Fitting a helical minibinder to a putative quinol monooxygenase

The target, a putative quinol monooxygenase from Exiguobacterium, poses a mixed chemical problem. Its site spans helices and a strand, with greasy side chains scattered among acids, bases and exposed backbone. A binder must cover the greasy parts while leaving the polar groups suitable partners.

Target sequence: MKMYALIGKLVTRSGNRDKLVSILSEAAKEVGGIAGCEAYRVHVSLDEPDTVFVYEVWKSEETHQASLTIPEVKAYIDQARPILENVERIATLELRS

Starting binder, with 86 residues: SSEERRRLREEIEELEEELRELERQFQDQFQKFMLAGVSSLSGGGGSDAEVEAAADEAWEEMAALRERKAALSERIDELEEELERQ

Modelled complex:
Amino acid sequence: MKMYALIGKLVTRSGNRDKLVSILSEAAKEVGGIAGCEAYRVHVSLDEPDTVFVYEVWKSEETHQASLTIPEVKAYIDQARPILENVERIATLELRS
Amino acid sequence: SSEERRRLREEIEELEEELRELERQFQDQFQKFMLAGVSSLSGGGGSDAEVEAAADEAWEEMAALRERKAALSERIDELEEELERQ
């Protein structure tokens, strides 16, 4: 079975990094319970003060895409939107070992 | 037959290209959903109602695109099974 992983980069408006971490940490608890989610890990950048990275692992790309369309995920994104400056999916990955 | 196998492979390739385009559109809508109202450089930010409407529109399009992608994936699977039988 090929696990699907991705790394997302989220940049906040100045001074809002820790607020975003709080929102995503709550999301990680709930998203980690979604069928097909194997990992959801929130990281702060050590190099960029308003930047957060999320590492996610899913059983398949389809299970990840399905998660993006559920109401609970929408709610977390709605909370984050006012403090976001940019969002970028910087890598998609396939587990080989 | 080898002609039938070639036709099946060509159809699968065409559908896979269409699926990749829908994947690009899905990611574009997800970006719009997350950043609704953020890139208002010249027009300023929209009102809260306008931001919500843009976000809702992107959200609905994501669901529609996911359904279309699922239908294509199912069709590709059917053709791949037929190709194995040839």
């Amino acid at each position: 079975m090929k696990m699907y992983a991705l790394i997302g980069k989220l940049v906040t408006r100045s001074g809002n990094r820790d607020k975003l971490v709080s929102i995503l940490s709550e999301a990680a608890k709930e998203v980690g319970g979604i069928a097909g989610c194997e990992a959801y890990r929130v990281h702060v950048s050590l190099d960029e003060p308003d930047t957060v990275f999320v590492y996610e692992v899913w059983k398949s790309e389809e299970t990840h895409q399905a998660s993006l369309t559920i109401p609970e995920v929408k709610a977390y994104i709605d909370q984050a939107r006012p403090i976001l400056e940019n969002v970028e999916r910087i890598a998609t990955l396939e587990l080989r070992s | 037959s080898s002609e039938e196998r070639r036709r099946l492979r060509e159809e699968i390739e065409e559908l896979e290209e269409e699926l990749r385009e829908l994947e690009r559109q899905f990611q574009d809508q997800f970006q719009k959903f997350m950043l609704a109202g953020v890139s208002s450089l010249s027009g300023g930010g929209g009102s809260d109602a306008e931001v919500e409407a843009a976000a809702d529109e992107a959200w609905e399009e994501m669901a529609a695109l996911r359904e279309r992608k699922a239908a294509l994936s199912e069709r590709i699977d059917e053709l791949e099974e037929e190709l194995e039988r040839q």

All structures and effects here are computed, with a prediction model's rating of the interface standing in for measurement. Each round edits the working design and is compared with it.

The first round changes glutamate 52 to glutamine on the binder's second helix, where it has no steady target contact. Predicted affinity rises, and this becomes the working design. Gln52 hydrogen-bonds to the target's Asp78, probably because an amide can donate a hydrogen bond to an acid that would repel glutamate.

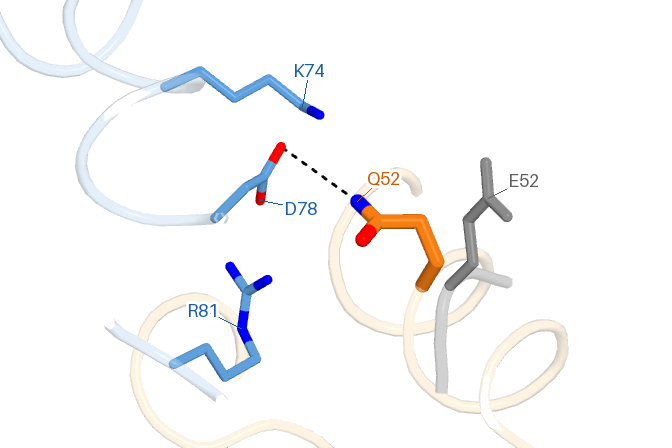
Glutamate 52 to glutamine is shown near the target's Lys74, Asp78 and Arg81, with the old side chain gray, the new one orange and target residues blue. In every panel, a dashed line is a polar contact in that particular model; some don't hold up in repeat predictions, and the text doesn't count them.

Round two changes arginine 66 to asparagine, further along that helix, where it rests against the target's Gln65 and Ala66. The edit is predicted to be harmless but is not kept. Asn66 hydrogen-bonds to the target's Thr69 and Gln65 backbone, apparently an even trade.

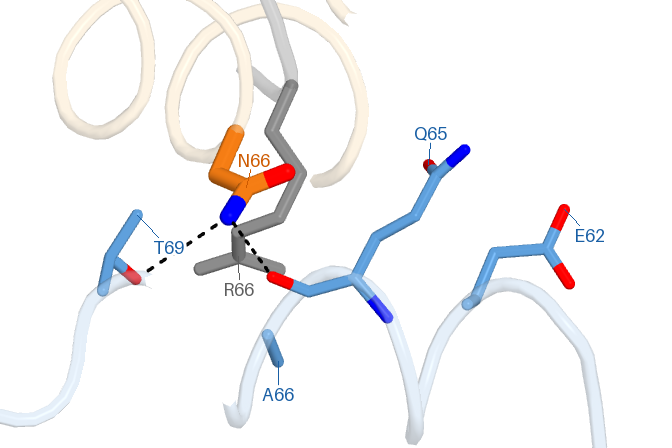
Arginine 66 to asparagine is shown with the target's Glu62, Gln65, Ala66 and Thr69.

Round three takes glutamine 31 to phenylalanine on the first helix. The glutamine hydrogen-bonds to the backbone of Val87 in the target's strand. This variant underperforms in silico. Phe31 only grazes Val87, and the likely cost is the hydrogen bond, which its ring cannot supply.

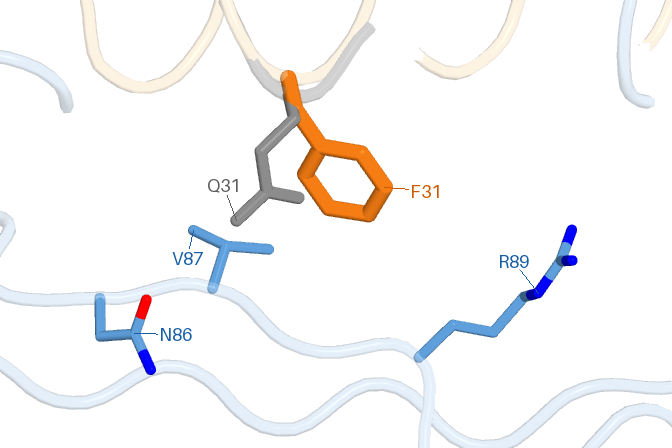
Glutamine 31 to phenylalanine is shown with the target's Asn86, Val87 and Arg89.

Round four combines phenylalanine 26 to glutamate, phenylalanine 33 to tyrosine and lysine 69 to asparagine. On the target, Phe26 covers Gln65 and Leu68, Phe33 meets Lys74, Ile77 and Arg81, and Lys69 hydrogen-bonds to Gln65. Predicted affinity falls sharply. The binder cannot be placed reliably, so neither new contacts nor individual blame can be assigned.

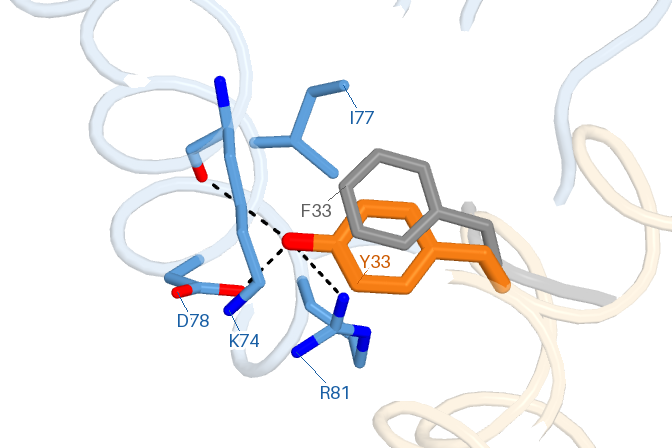
Phenylalanine 33 to tyrosine is shown with the target's Lys74, Ile77, Asp78 and Arg81.

In round five, the edit is methionine 34 to leucine, at a first-helix position touching the target's Ile77 and Val87. Predicted affinity holds steady, and methionine stays. Leucine reaches both residues, suggesting that either greasy side chain serves.

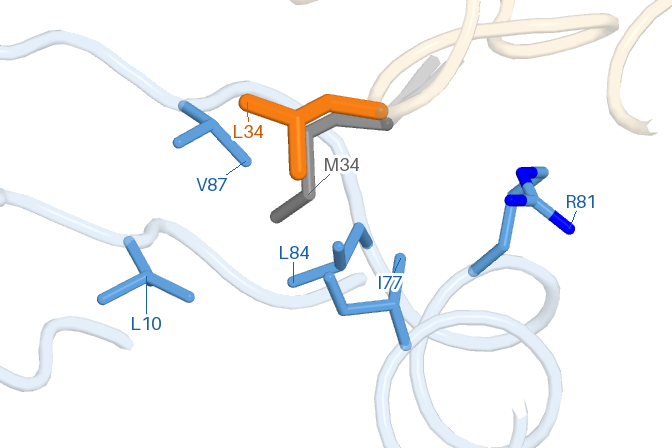
Methionine 34 to leucine is shown with the target's Ile77, Leu84 and Val87.

Round six changes only phenylalanine 26 to leucine, where the first helix covers the target's Gln65 and Leu68. The edit is predicted to diminish binding. Leu26 loses Leu68 and scarcely reaches Gln65, so it is probably too small to replace the ring.

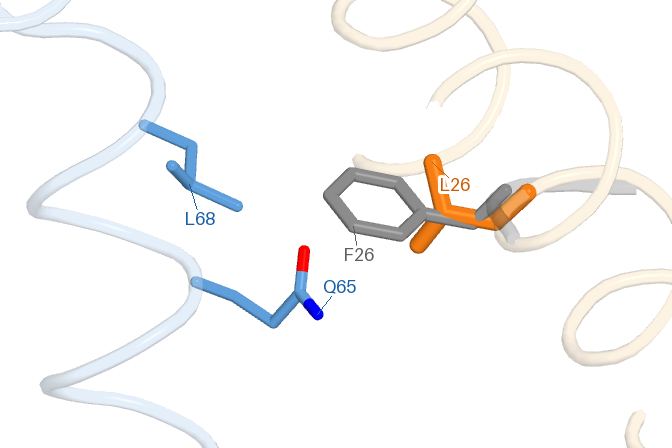
Phenylalanine 26 to leucine is shown with the target's Gln65 and Leu68.

Round seven lengthens aspartate 56 to glutamate on the second helix. The aspartate forms a salt bridge with the target's Lys74, close to the like-charged Asp78. The variant is inferior by the score. The bridge survives, but the binder's Gln52 loses its bond to Asp78, hinting that the longer acid unsettles its neighbors.

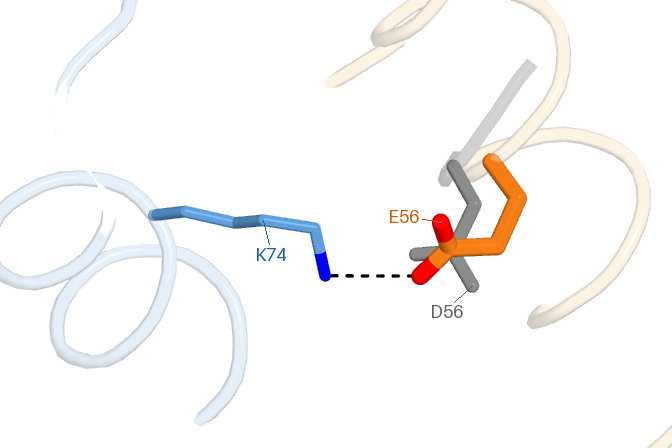
Aspartate 56 to glutamate is shown with the target's Lys74.

Round eight brings glutamate 23 to asparagine, leucine 41 to arginine and tryptophan 59 to histidine. Glu23 bonds to the target's Gln65 but lies near its acidic Glu61, while Leu41, in the binder's loop, has no lasting partner. Trp59 touches the target's Thr69, Pro71 and Lys74 and bonds to its Leu68 backbone. The trio outperforms in silico and joins the working design.

Asn23 hydrogen-bonds to both Glu61 and Gln65. Arg41 bonds to the backbone of the target's Arg81, Pro82 and Leu84, despite the target's positive Arg13 nearby. His59 keeps the tryptophan's contacts except Pro71. Relieved repulsion and a new loop anchor are plausible reasons, though no edit can be credited alone.

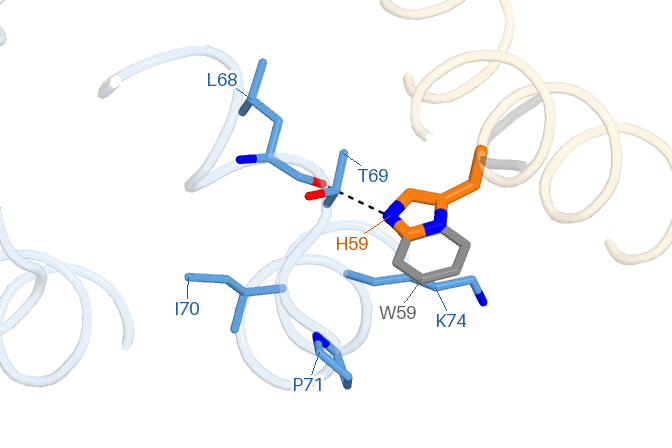
Tryptophan 59 to histidine is shown with the target's Leu68, Thr69, Pro71 and Lys74.

Round nine changes alanine 70 to arginine at a second-helix position with no regular target contact. The edit is predicted to be neutral and is dropped. Arginine finds no partner either, presumably being too far away.

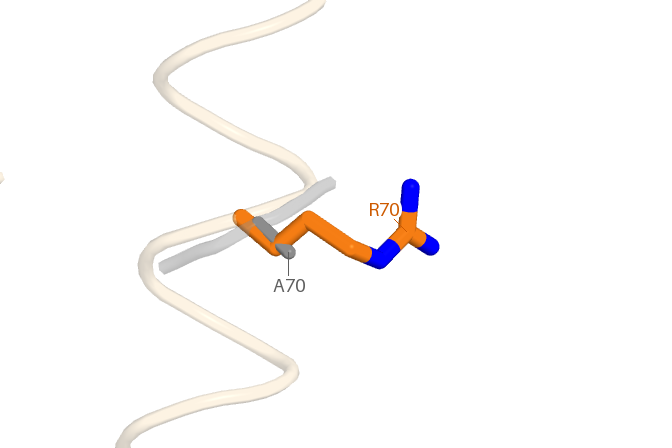
Alanine 70 to arginine is shown, with no target residue close enough to draw.

Round ten joins phenylalanine 33 to tyrosine, arginine 41 to leucine and histidine 59 to tyrosine. The old residues touch, respectively, the target's Lys74, Ile77 and Arg81, its backbone around Pro82, and its Leu68, Thr69 and Lys74. The set is predicted to be very harmful. Both tyrosines make new hydrogen bonds, but Leu41 makes no stable contact, and the binder's Gln52 and Asp56 lose their partners. Those losses may outweigh the gains.

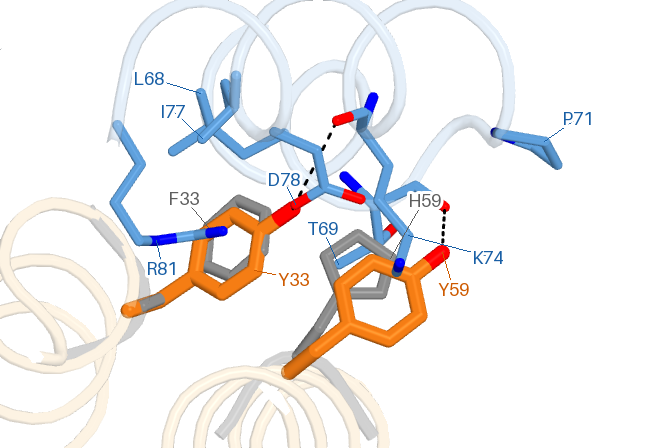
Phenylalanine 33 to tyrosine and histidine 59 to tyrosine are shown with the target's Thr69, Lys74, Ile77 and Asp78.

Round eleven makes the edits phenylalanine 26 to leucine, phenylalanine 30 to methionine and alanine 55 to valine. Both rings lie against the target's Leu68, and the alanine brushes its Arg81. Predicted affinity falls a long way. Met30 touches Gln65 and Leu68, and Val55 meets Arg81, but Leu26 again loses Leu68. Since that edit is unfavorable alone, it probably contributes here.

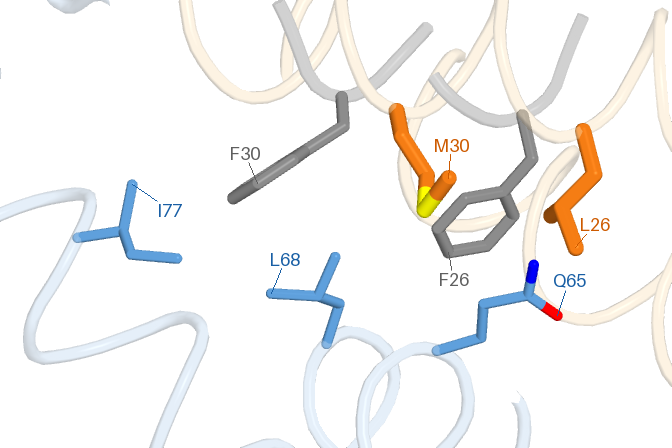
Phenylalanine 30 to methionine and phenylalanine 26 to leucine are shown with the target's Gln65, Leu68 and Ile77.

Round twelve tries asparagine 23 to glutamine, phenylalanine 30 to tyrosine and valine 38 to alanine. These residues engage the target's Glu61 and Gln65, its Leu68, and its Glu85, respectively. The result is far inferior by the score. Tyr30 keeps Leu68, but Gln23 loses its hydrogen bonds and Ala38 leaves Glu85. Side-chain length may matter at either position.

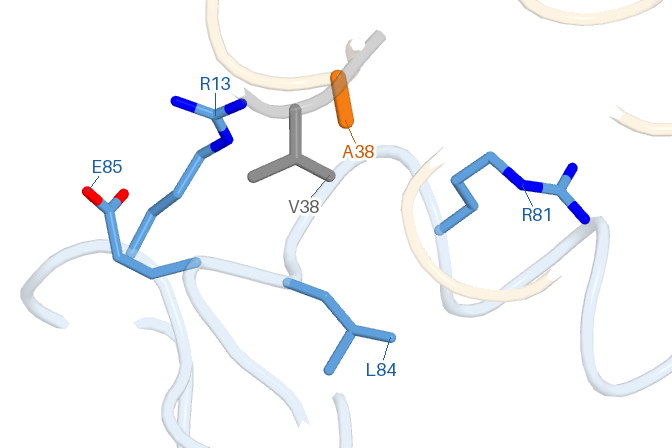
Valine 38 to alanine is shown with the target's Arg81, Leu84 and Glu85.

Round thirteen changes leucine 35 to lysine, alanine 36 to threonine and glutamine 52 to tyrosine. Leu35 lies along the target's Asn86 and Val87, Ala36 skims its Arg81, and Gln52 bonds to its Asp78. Together the edits are predicted to diminish binding. Lys35 bonds to the Val87 backbone and Thr36's backbone to Arg81, while Tyr52 merely leans on Asp78. The binder's Gln31 also loses its strand bond, so the new bonds may not repay what is lost.

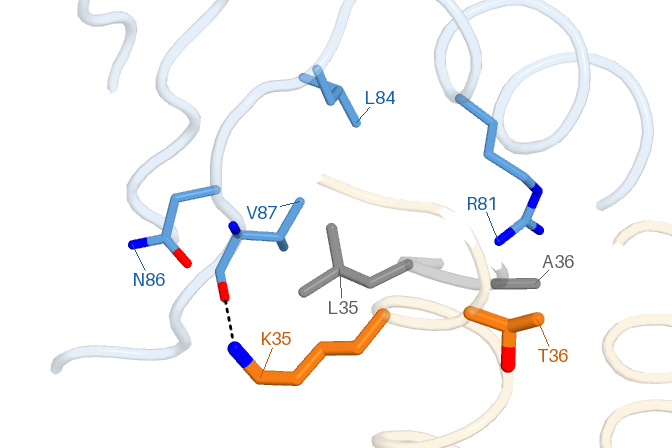
Leucine 35 to lysine and alanine 36 to threonine are shown with the target's Arg81, Asn86 and Val87.

Round fourteen changes asparagine 23 to arginine, replacing the amide that bonds to the target's Glu61 and Gln65. The variant underperforms badly in silico. Arg23 forms salt bridges with the target's Glu61 and Glu62, which makes the size of the drop hard to explain. The binder's Gln52 does lose Asp78, so the long side chain may shift the overall fit.

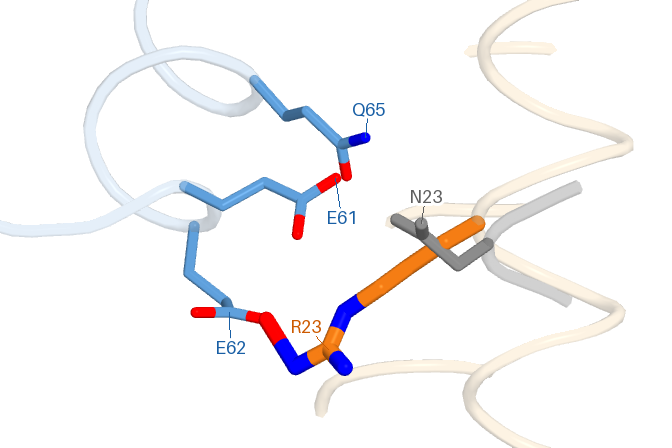
Asparagine 23 to arginine is shown with the target's Glu61, Glu62 and Gln65.

Round fifteen combines asparagine 23 to arginine with alanine 36 to valine and aspartate 56 to threonine. The originals bond to the target's Glu61 and Gln65, graze its Arg81, and pair with its Lys74, respectively. Predicted affinity falls steeply. Val36 contacts Arg81, but Arg23 now has no steady partner and neutral Thr56 cannot form the salt bridge. The arginine edit alone could account for the drop.

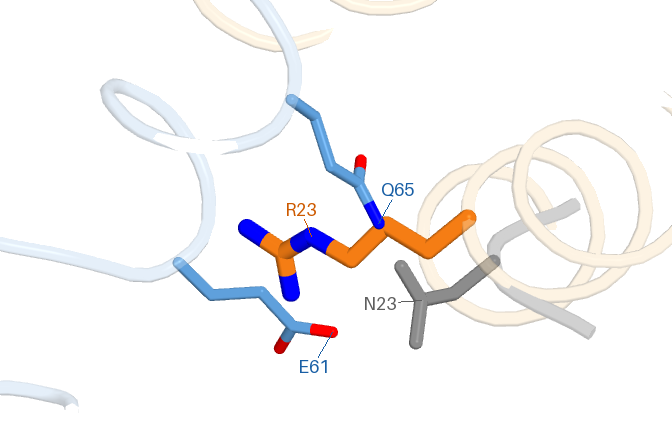
Asparagine 23 to arginine is shown with the target's Glu61 and Gln65.

Round sixteen introduces phenylalanine 26 to tyrosine, alanine 36 to arginine and arginine 41 to glycine. Phe26 covers the target's Gln65 and Leu68, Ala36 brushes its Arg81, and Arg41 holds its backbone around Pro82. The combination is predicted to be strongly harmful. Tyr26 loses Leu68, Arg36 hardly reaches Arg81, and Gly41 has no side chain to anchor the loop. Either loss could contribute.

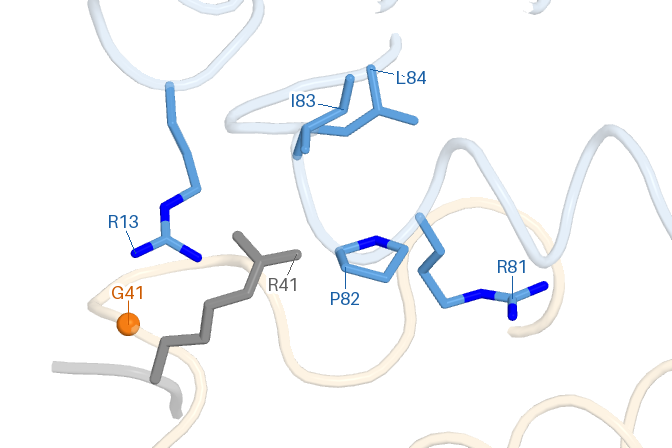
Arginine 41 to glycine is shown with the target's Arg13, Arg81, Pro82 and Leu84.

Round seventeen changes phenylalanine 33 to histidine. The phenyl ring rests on the target's Lys74 and Ile77, and its backbone bonds to the target's Arg81. The variant is level by the score, so phenylalanine stays. His33 preserves these contacts and adds a hydrogen bond to Arg81, suggesting that a smaller, polar ring also fits.

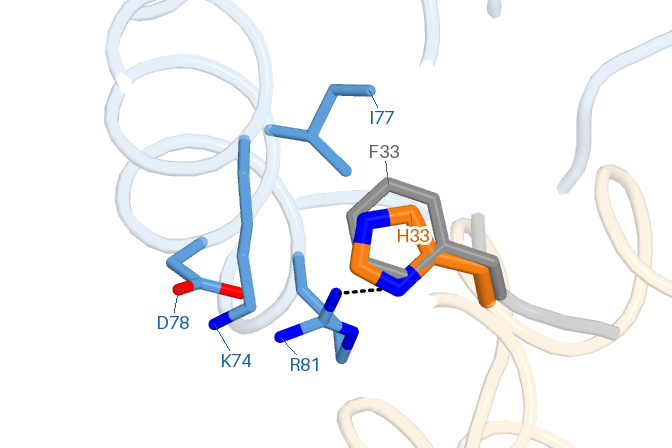
Phenylalanine 33 to histidine is shown with the target's Lys74, Ile77, Asp78 and Arg81.

The best design overall comes from round eight, carrying Asn23, Arg41, Gln52 and His59. It is far superior to the start by the score, with a confidently predicted interface.

Final sequence: SSEERRRLREEIEELEEELRELNRQFQDQFQKFMLAGVSSRSGGGGSDAEVQAAADEAHEEMAALRERKAALSERIDELEEELERQ

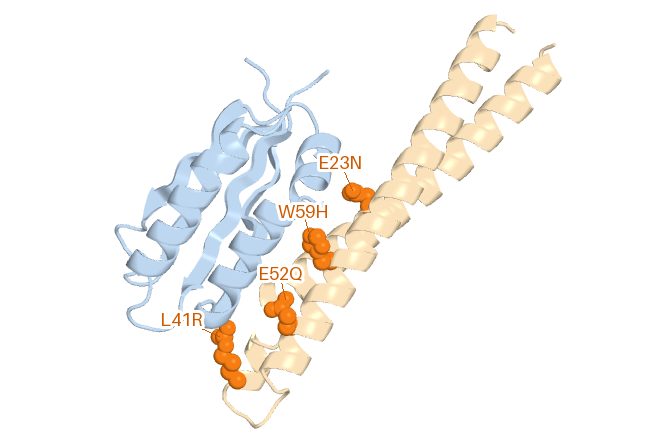
The final complex is shown with the target pale blue, the binder pale orange and the changed side chains as orange spheres.

The predictions favor a greasy center, with the binder's Phe26 and Phe30 over the target's Leu68, phenylalanine or histidine at 33 against its Ile77, and methionine or leucine at 34 against its Val87. Around this they favor well-fitted polar groups: Asn23 and Gln52 facing the target's acids, Gln31 bonding to its strand, and Asp56 pairing with its Lys74. Arg41 and His59 also bond to target backbone, though their value is seen only in combinations. Positions 66 and 70 tolerate the changes tried.

The predictions argue against shrinking Phe26, replacing Gln31 with a greasy ring, lengthening Asp56, or placing glutamate opposite the target's Asp78. They also disfavor arginine at 23, where even complementary charge does not ensure a better modelled fit.